# Mutating a nanobody against a Clostridium CdiA-CT RNase A domain

Target sequence: MDEELLQRLASNSKITATSIFTDDIMADFVVNSALKDSGNVTKINNWLSNGEKGNLPISYTGDKIIGRGVQQGSNVVENFKNAKIILKNNGKGGFNILTSYPAK

Starting nanobody (VHH) sequence: QVQLVESGGGSVQAGGSLRLSCAASGNTFSIKLMGWFRQAPGKEREGVAALNTDDGTTYYADSVKGRFTVSLDNAKNTVYLQMNSLKPEDTALYYCAATNDDDDLNPFNPLLYSYWGQGTQVTVSA

Computed backbone of the complex, before any changes:
Amino acid sequence: MDEELLQRLASNSKITATSIFTDDIMADFVVNSALKDSGNVTKINNWLSNGEKGNLPISYTGDKIIGRGVQQGSNVVENFKNAKIILKNNGKGGFNILTSYPAK
Amino acid sequence: QVQLVESGGGSVQAGGSLRLSCAASGNTFSIKLMGWFRQAPGKEREGVAALNTDDGTTYYADSVKGRFTVSLDNAKNTVYLQMNSLKPEDTALYYCAATNDDDDLNPFNPLLYSYWGQGTQVTVSA
Repeated sequence: MDEELLQRLASNSKITATSIFTDDIMADFVVNSALKDSGNVTKINNWLSNGEKGNLPISYTGDKIIGRGVQQGSNVVENFKNAKIILKNNGKGGFNILTSYPAK
Repeated sequence: QVQLVESGGGSVQAGGSLRLSCAASGNTFSIKLMGWFRQAPGKEREGVAALNTDDGTTYYADSVKGRFTVSLDNAKNTVYLQMNSLKPEDTALYYCAATNDDDDLNPFNPLLYSYWGQGTQVTVSA
């Protein structure tokens, strides 16, 4: 995990940070939990009903480590308990998950 | 529901200055991060400067540090980009962007931003 994060930063000088979930099971859990969160559900419903075409970021807040990340120019990998999920409006009254990643 | 309108673009000789403005209107109460991006022909869109509207924290790309200043006028819901010591490589279409979320780790991730302006052209001649 930490080696992969450092390789991602080393291989791409244009990114300022990178993060990864501990595994795919954790990633699925985080995304599904975020989509069920009542505050996020309200944001999603408003976004869809208003016909907004831009992406919608929603948050997952947790109490245990779900991933790790590192900033450009640092060798210090940090633990993260939170995540961001970016939604894209599909134009048909729903959305797709564009990306998700652990975040501070 | 948020609209962003940029202004202040134009042509200037190298070493000159321009000030870009981005007026936000609509449901602006929940905006937490406002930023400036730019895209030159044949290049990827890149972050230039951003401002956290809650605590005033500013972020700058290394290529513009010391030359550009981002600021916010809360009374007018307007963010500014003061561009000094302009270089030909600053030539680009400049976009204002805003989001209801923040990301201290990646303030220049364009996927984070929900609202975008139409862009204003900045051209810097040698």

The target comes from a Clostridium protein containing a bacterial CdiA-CT RNase A domain. The site spans strands (including Pro57, Lys84, Ile86 and Tyr101), loops (including Thr16 to Thr18, Asn55 and Val70 to Gln72) and the helical residues Lys43 and Asn50. All structures and binding outcomes here come from computation, and none is measured.

Numbering runs sequentially along each chain and follows no antibody scheme. Every mutation lies in the binder's third complementarity-determining loop, CDR3. Each mutant is built from and compared with the parent, the best design so far.

## Leu112→Tyr

What does Leu112→Tyr do to the interaction with the target?

Result: It is predicted to loosen it, so the starting design remains the parent. Neither version has a reliable pose on the target, and no contact can explain why the aromatic ring fares worse.

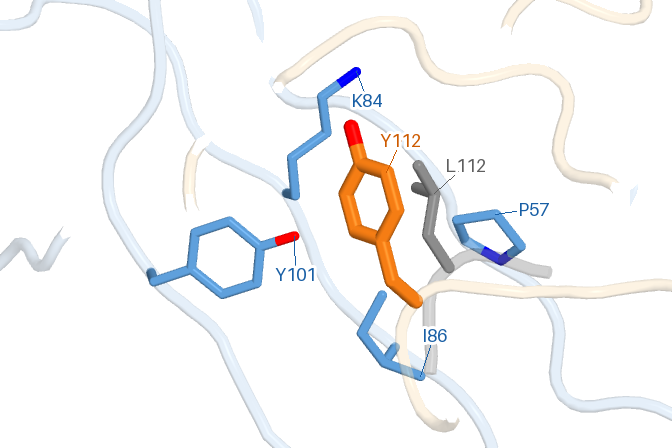
Leu112→Tyr with target Pro57, Lys84, Ile86 and Tyr101, showing the old side chain in gray, the new in orange and the target's residues in blue. These views use one predicted model apiece and draw its polar contacts as dashes; only those that persist from model to model count as bonds in the text.

## Thr99→Ile

Does Thr99→Ile leave the binder binding better or worse than the parent?

Result: Worse, by prediction, and it is dropped. Isoleucine keeps threonine's branched shape without the hydroxyl, but with neither design convincingly placed, the cause is unknown.

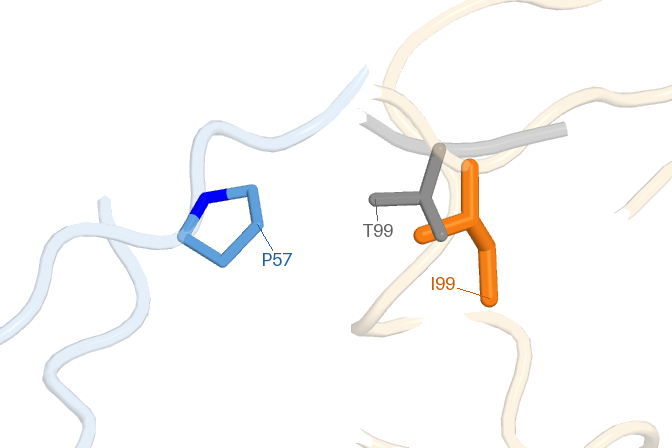
Thr99→Ile with target Pro57.

## Asn106→Phe

Does Asn106→Phe weaken the interaction?

Result: No, the predicted interaction tightens greatly, and this mutant becomes the parent. With asparagine the binder has no settled position. With phenylalanine it does, and the ring rests against target Ala17, Thr18 and Tyr101. A flat, hydrophobic ring probably anchors the loop here in a way the small polar amide cannot.

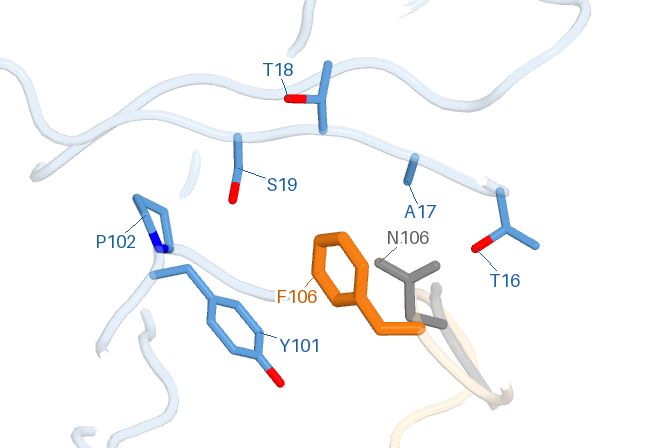
Asn106→Phe with target Thr16 to Ser19, Tyr101 and Pro102.

## Asn109→Trp

How does Asn109→Trp alter the interaction?

Result: The predicted interaction is sharply diminished, and the parent stays. Asn109 only grazes target Ile86 and Tyr101, yet with tryptophan no dependable pose remains. There may be too little room for so large a ring.

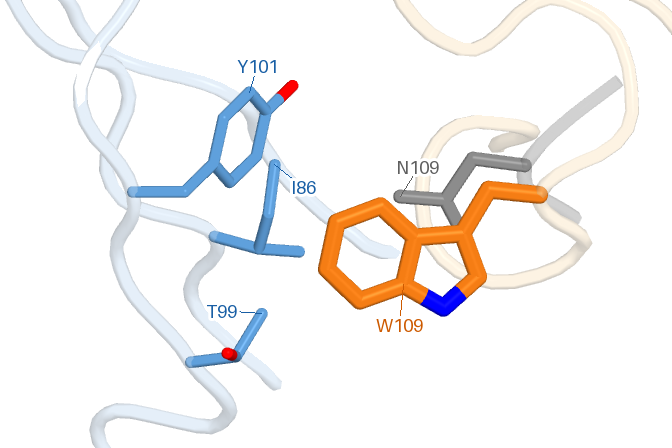
Asn109→Trp with target Ile86, Thr99 and Tyr101.

## Asp103→Gly, Leu112→Lys and Ser114→Thr

Is this triple mutant a stronger binder than the parent, or a weaker one?

Result: A weaker one in the model, so it is set aside. Gly103 lacks the aspartate's hydrogen bond to target Tyr101. Lys112 still lies against target Pro57, while Thr114 keeps the bond to target Asn55's backbone and adds contact with target Gly54.

Elsewhere, binder Asp102 gains a salt bridge to target Lys84, and binder Asp104 engages target Lys104. However, binder Leu111 leaves target Ile86, and binder Tyr115 loses its bond to target Glu52. The lost contacts may outweigh the new ones, but no single mutation can be blamed.

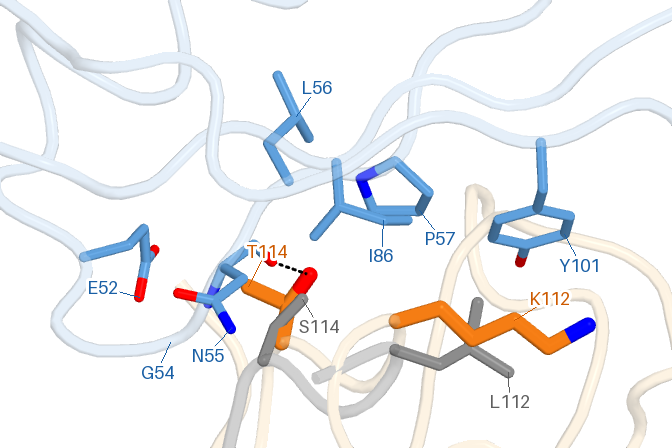
Ser114→Thr and Leu112→Lys with target residues including Gly54, Asn55 and Pro57.

## Leu111→Asn

If we swap in Leu111→Asn, does the binder hold on any differently?

Result: Not really; predicted binding is about the same, and the parent is retained. The residue's backbone still hydrogen-bonds to target Asn55, while its packing shifts from target Ile86 to Leu98. Binder Asp103 also gains contact with target Lys84. A backbone bond needs no particular side chain, which may explain the tolerance.

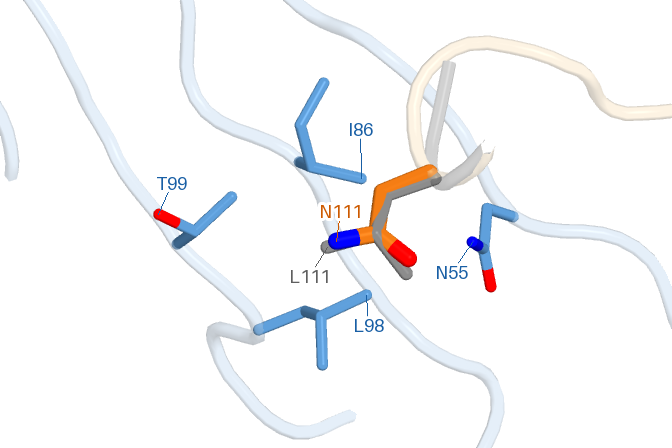
Leu111→Asn with target Asn55, Ile86, Leu98 and Thr99.

## Asp101→Glu, Leu105→Ser and Asn109→Asp

What do these mutations together do to the interaction?

Result: They are predicted to loosen it greatly, and the mutant is discarded. In the parent, binder Asp101 touches target Pro57 and forms a salt bridge with target Lys84. Binder Leu105 sits against target Ala17, Gln71 and Phe80, its backbone bonded to target Thr16, and binder Asn109 brushes the surface. The mutant has no trustworthy pose, so the effects cannot be separated.

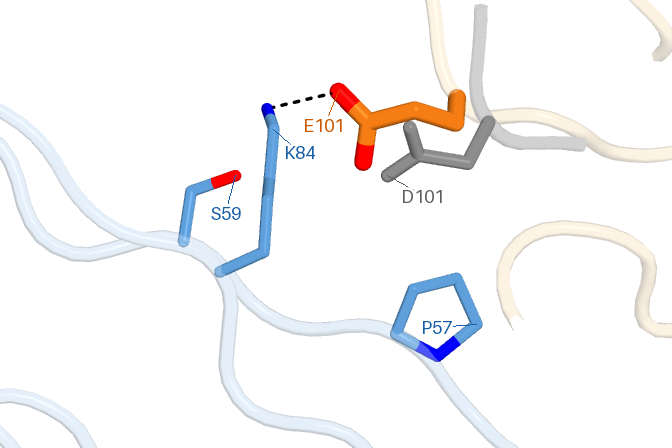
Asp101→Glu with target Pro57, Ser59 and Lys84.

## Phe106→Ile

Does Phe106→Ile leave binding better or worse?

Result: Far worse, by prediction, so phenylalanine stays. Its packing against target Ala17, Thr18 and Tyr101 gives way to an uncertain pose. Isoleucine is hydrophobic too, which suggests that the ring's size and flat shape matter.

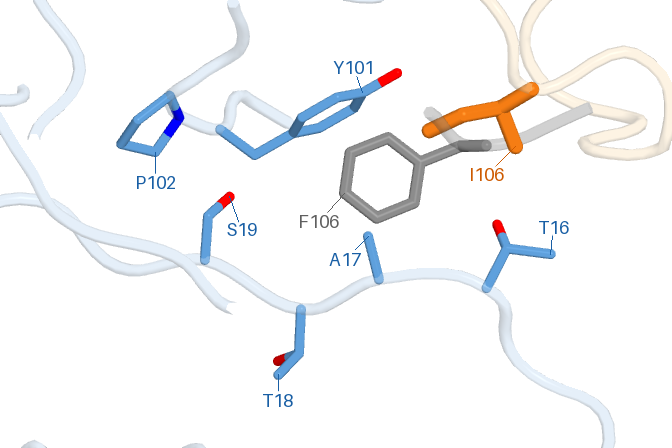
Phe106→Ile with target Thr16 to Ser19, Tyr101 and Pro102.

## Asp101→Glu

Does Asp101→Glu on its own weaken the interaction?

Result: No, the modelled interaction tightens, and this mutant is the new parent. Glutamate keeps the contacts with target Pro57 and Lys84, and adds a salt bridge to target Lys43 and a hydrogen bond to target Ser59. Its extra methylene probably lets the same charge reach both lysines.

Nearby, binder Asp102's backbone bonds to target Lys84 and binder Asp104 meets target Lys104, while binder Leu105 loses its bond to target Thr16. The preceding triple mutant's setback therefore seems to involve its other mutations.

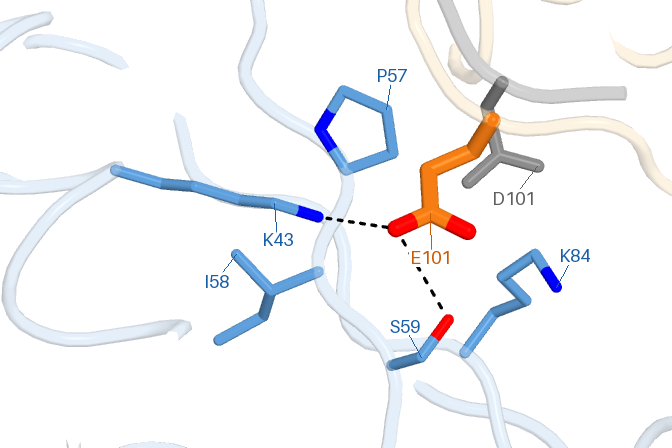
Asp101→Glu with target Lys43, Pro57, Ile58, Ser59 and Lys84.

## Asp103→Thr, Asp104→His and Phe106→Met

How do these substitutions alter the interaction?

Result: The computed interaction is greatly diminished, and none is kept. In the parent, Asp103 touches target Lys84 and bonds to target Tyr101, Asp104 lies against target Lys104, and Phe106 supplies its ring. The mutant cannot be placed with confidence. Removing the ring or the negative charges near those lysines could each contribute.

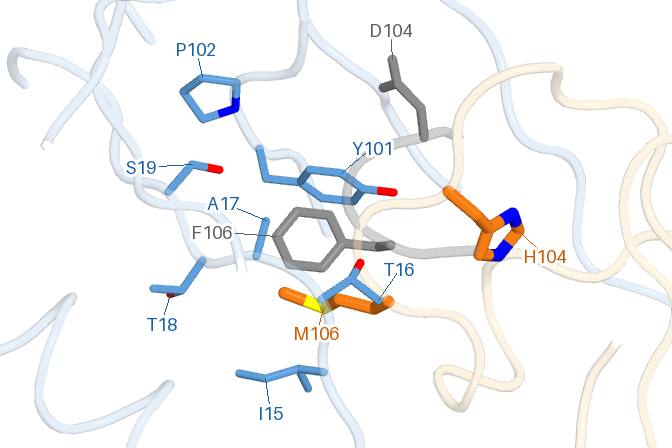
Phe106→Met and Asp104→His with target Ile15 to Ser19, Tyr101 and Pro102.

## Asp102→Val, Leu105→Ser and Leu111→Asn

Is this mutant a stronger or a weaker binder than the parent?

Result: A much stronger one, as predicted, and it becomes the parent. Val102 and Asn111 preserve their backbone bonds to target Lys84 and Asn55, respectively, and Asn111 still meets target Ile86 and Leu98. Ser105 gives up leucine's packing on target Ala17 and Phe80. It now nestles against target Gln71 and Ala103, hydrogen-bonding to Gln71 and to the backbones of target Gln72 and Lys104.

Binder Phe106 extends its contacts to target Val70, Gln71 and Ala103, although binder Glu101 and Asp104 lose packing on target Lys84 and Lys104, respectively. The small serine may let the loop settle closer, but the gain belongs to the combination. Its presence here also casts suspicion on Asn109→Asp in the earlier triple mutant.

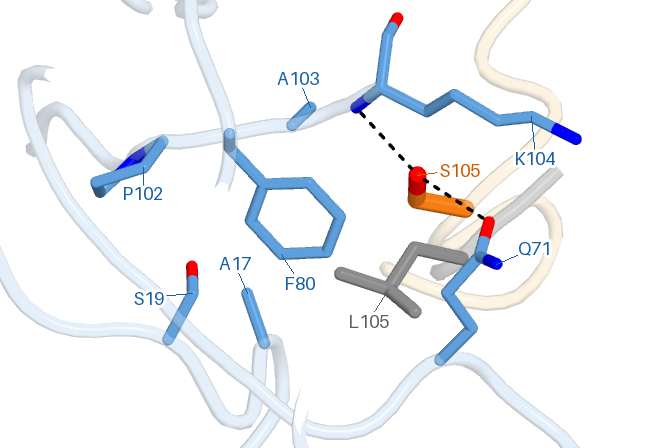
Leu105→Ser with target residues including Ala17, Gln71, Phe80, Ala103 and Lys104.

## Phe106→Thr

If we swap in Phe106→Thr, does the binder hold on any differently?

Result: Yes, it is predicted to lose much of its hold, and the parent stands. The ring lies among target Ala17, Thr18, Ser19, Val70, Gln71, Tyr101 and Ala103. Threonine yields no reliable pose, probably because it is too small to fill that space.

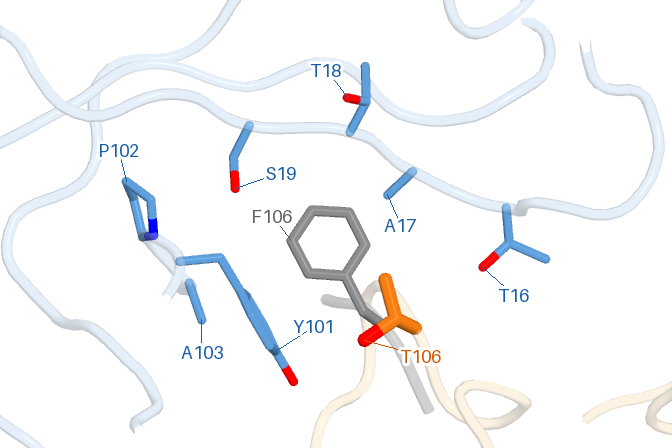
Phe106→Thr with target Thr16 to Ser19 and Tyr101 to Ala103.

## Pro107→Glu

What does Pro107→Glu do to the interaction?

Result: It loosens the modelled interaction markedly, so proline stays. Pro107 rests on target Gln72, whereas glutamate makes no lasting contact. Binder Ser105 gains a backbone bond to target Thr16 but loses its bond to target Gln72 and its packing on target Gln71 and Ala103. Proline's rigidity probably holds this stretch of the loop in shape.

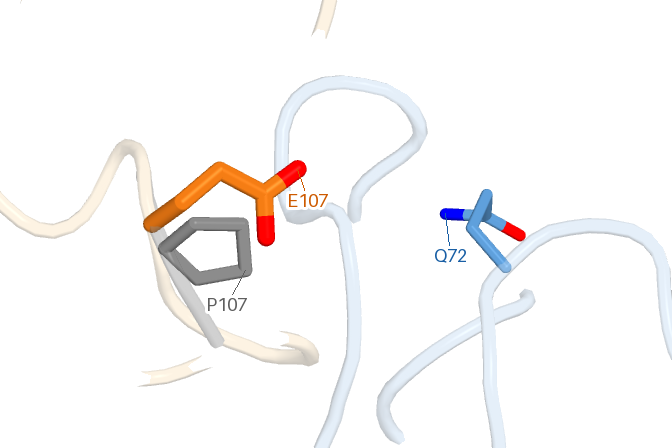
Pro107→Glu with target Gln72.

## Phe106→Trp, Pro110→Asp and Tyr115→His

Do these mutations leave binding better or worse?

Result: Much worse in the prediction, and they are dropped. Trp106 retains only target Ala17 and Tyr101 from phenylalanine's contacts. Asp110 loses proline's contact with target Thr16, and His115 merely skims target Glu52, to which tyrosine hydrogen-bonds. Binder Ser105 also lets go of target Ala103 and Lys104, and binder Pro107 of target Gln72. An oversized ring or a floppier loop could be responsible, but neither is tested alone.

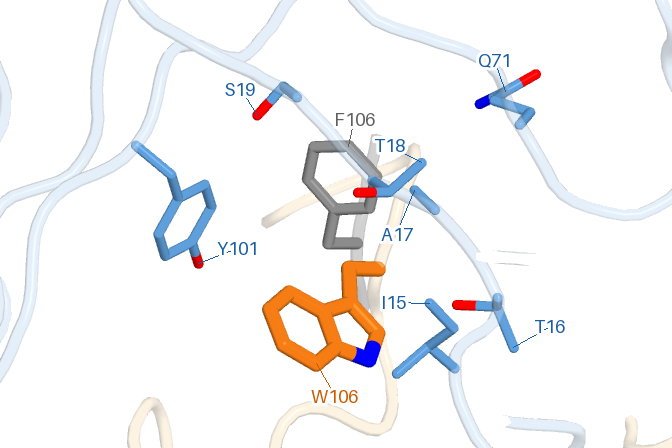
Phe106→Trp with target Ile15 to Ser19, Gln71 and Tyr101.

## Asp103→Asn

Does Asp103→Asn weaken the interaction?

Result: Yes, the predicted weakening is large, and aspartate is kept. Asp103 lies against target Lys84 and bonds to target Tyr101, while the mutant has no dependable pose. Asparagine is nearly the same shape but neutral, so the charge probably matters, both beside the lysine and in accepting a hydrogen bond.

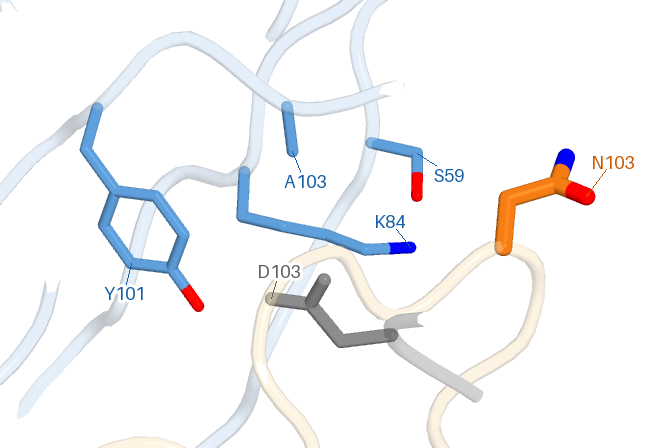
Asp103→Asn, laid onto the parent's pose, with target Ser59, Lys84, Tyr101 and Ala103.

## Phe108→Leu

How does Phe108→Leu alter the interaction?

Result: The predicted interaction is strongly diminished, and the parent is unchanged. Both side chains touch target Gln72, so the contacts do not explain the drop. The ring might support the loop's own fold.

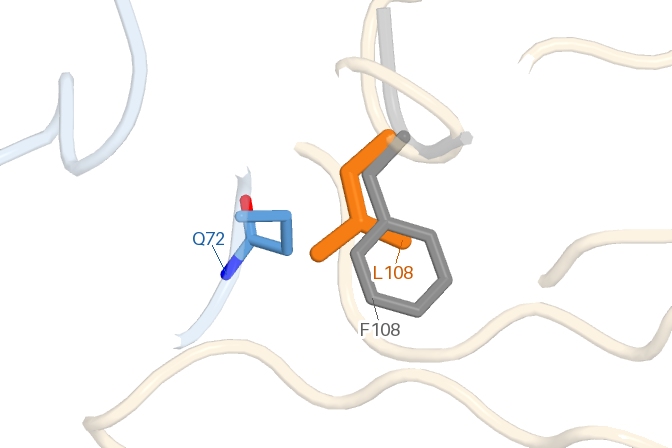
Phe108→Leu with target Gln72.

## Ser105→Phe, Asn109→Pro and Ser114→Ala

Is this mutant a stronger or a weaker binder than the parent?

Result: A far weaker one, by prediction, with no credible pose, and it is not kept. In the parent, Ser105 bonds to target Gln71, Gln72 and Lys104. Asn109 touches target Thr16 and bonds to target Tyr101, and Ser114 bonds to target Asn55's backbone. None of the replacement side chains can form such hydrogen bonds, though each one's share in the loss is unknown.

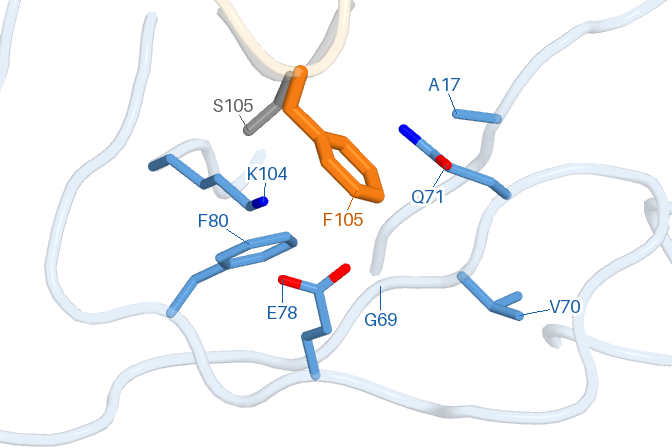
Ser105→Phe with target residues including Ala17, Val70, Gln71, Phe80 and Lys104.

## The best design

Final sequence: QVQLVESGGGSVQAGGSLRLSCAASGNTFSIKLMGWFRQAPGKEREGVAALNTDDGTTYYADSVKGRFTVSLDNAKNTVYLQMNSLKPEDTALYYCAATNEVDDSFPFNPNLYSYWGQGTQVTVSA

This design carries Asp101→Glu, Asp102→Val, Leu105→Ser, Asn106→Phe and Leu111→Asn. It is predicted to bind far better than the start, with a confidently modelled interface. CDR3 dominates, joined by the binder's framework residues Gln1 at target Asn50 and Glu44 at target Lys14.

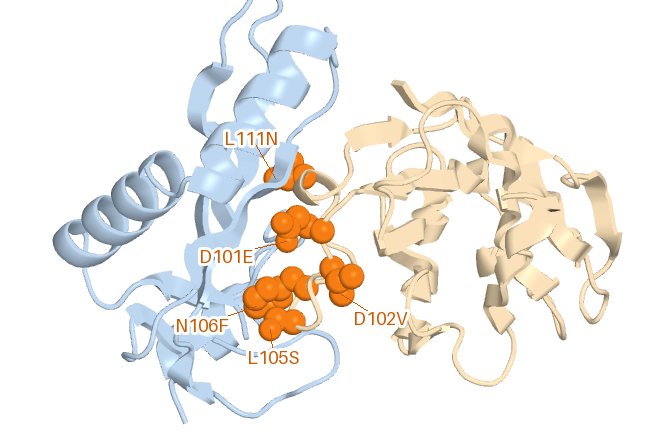
The final complex, with the target in pale blue, the binder in pale orange and side chains that differ from the start as orange spheres.

## What this target wants from a binder

The predictions favor phenylalanine at binder position 106, seated among target Ala17, Thr18, Gln71 and Tyr101. They also favor acidic side chains near the target's lysines: Glu101 reaching Lys43 and Lys84, and Asp103 beside Lys84 and Tyr101. Binder Pro107 and Phe108 are best kept against target Gln72.

Small polar residues appear to suit binder positions 105, 109 and 114, where serine, asparagine and serine form hydrogen bonds, although most of that evidence comes from combined mutations. Positions 102 and 111 bond through their backbones and seem more forgiving.

The predictions argue against replacing the ring at 106, neutralizing Asp103, adding bulk at 109, or trading Pro107 for glutamate. Even a conservative change such as Phe108→Leu can be costly in the model while its visible contact survives.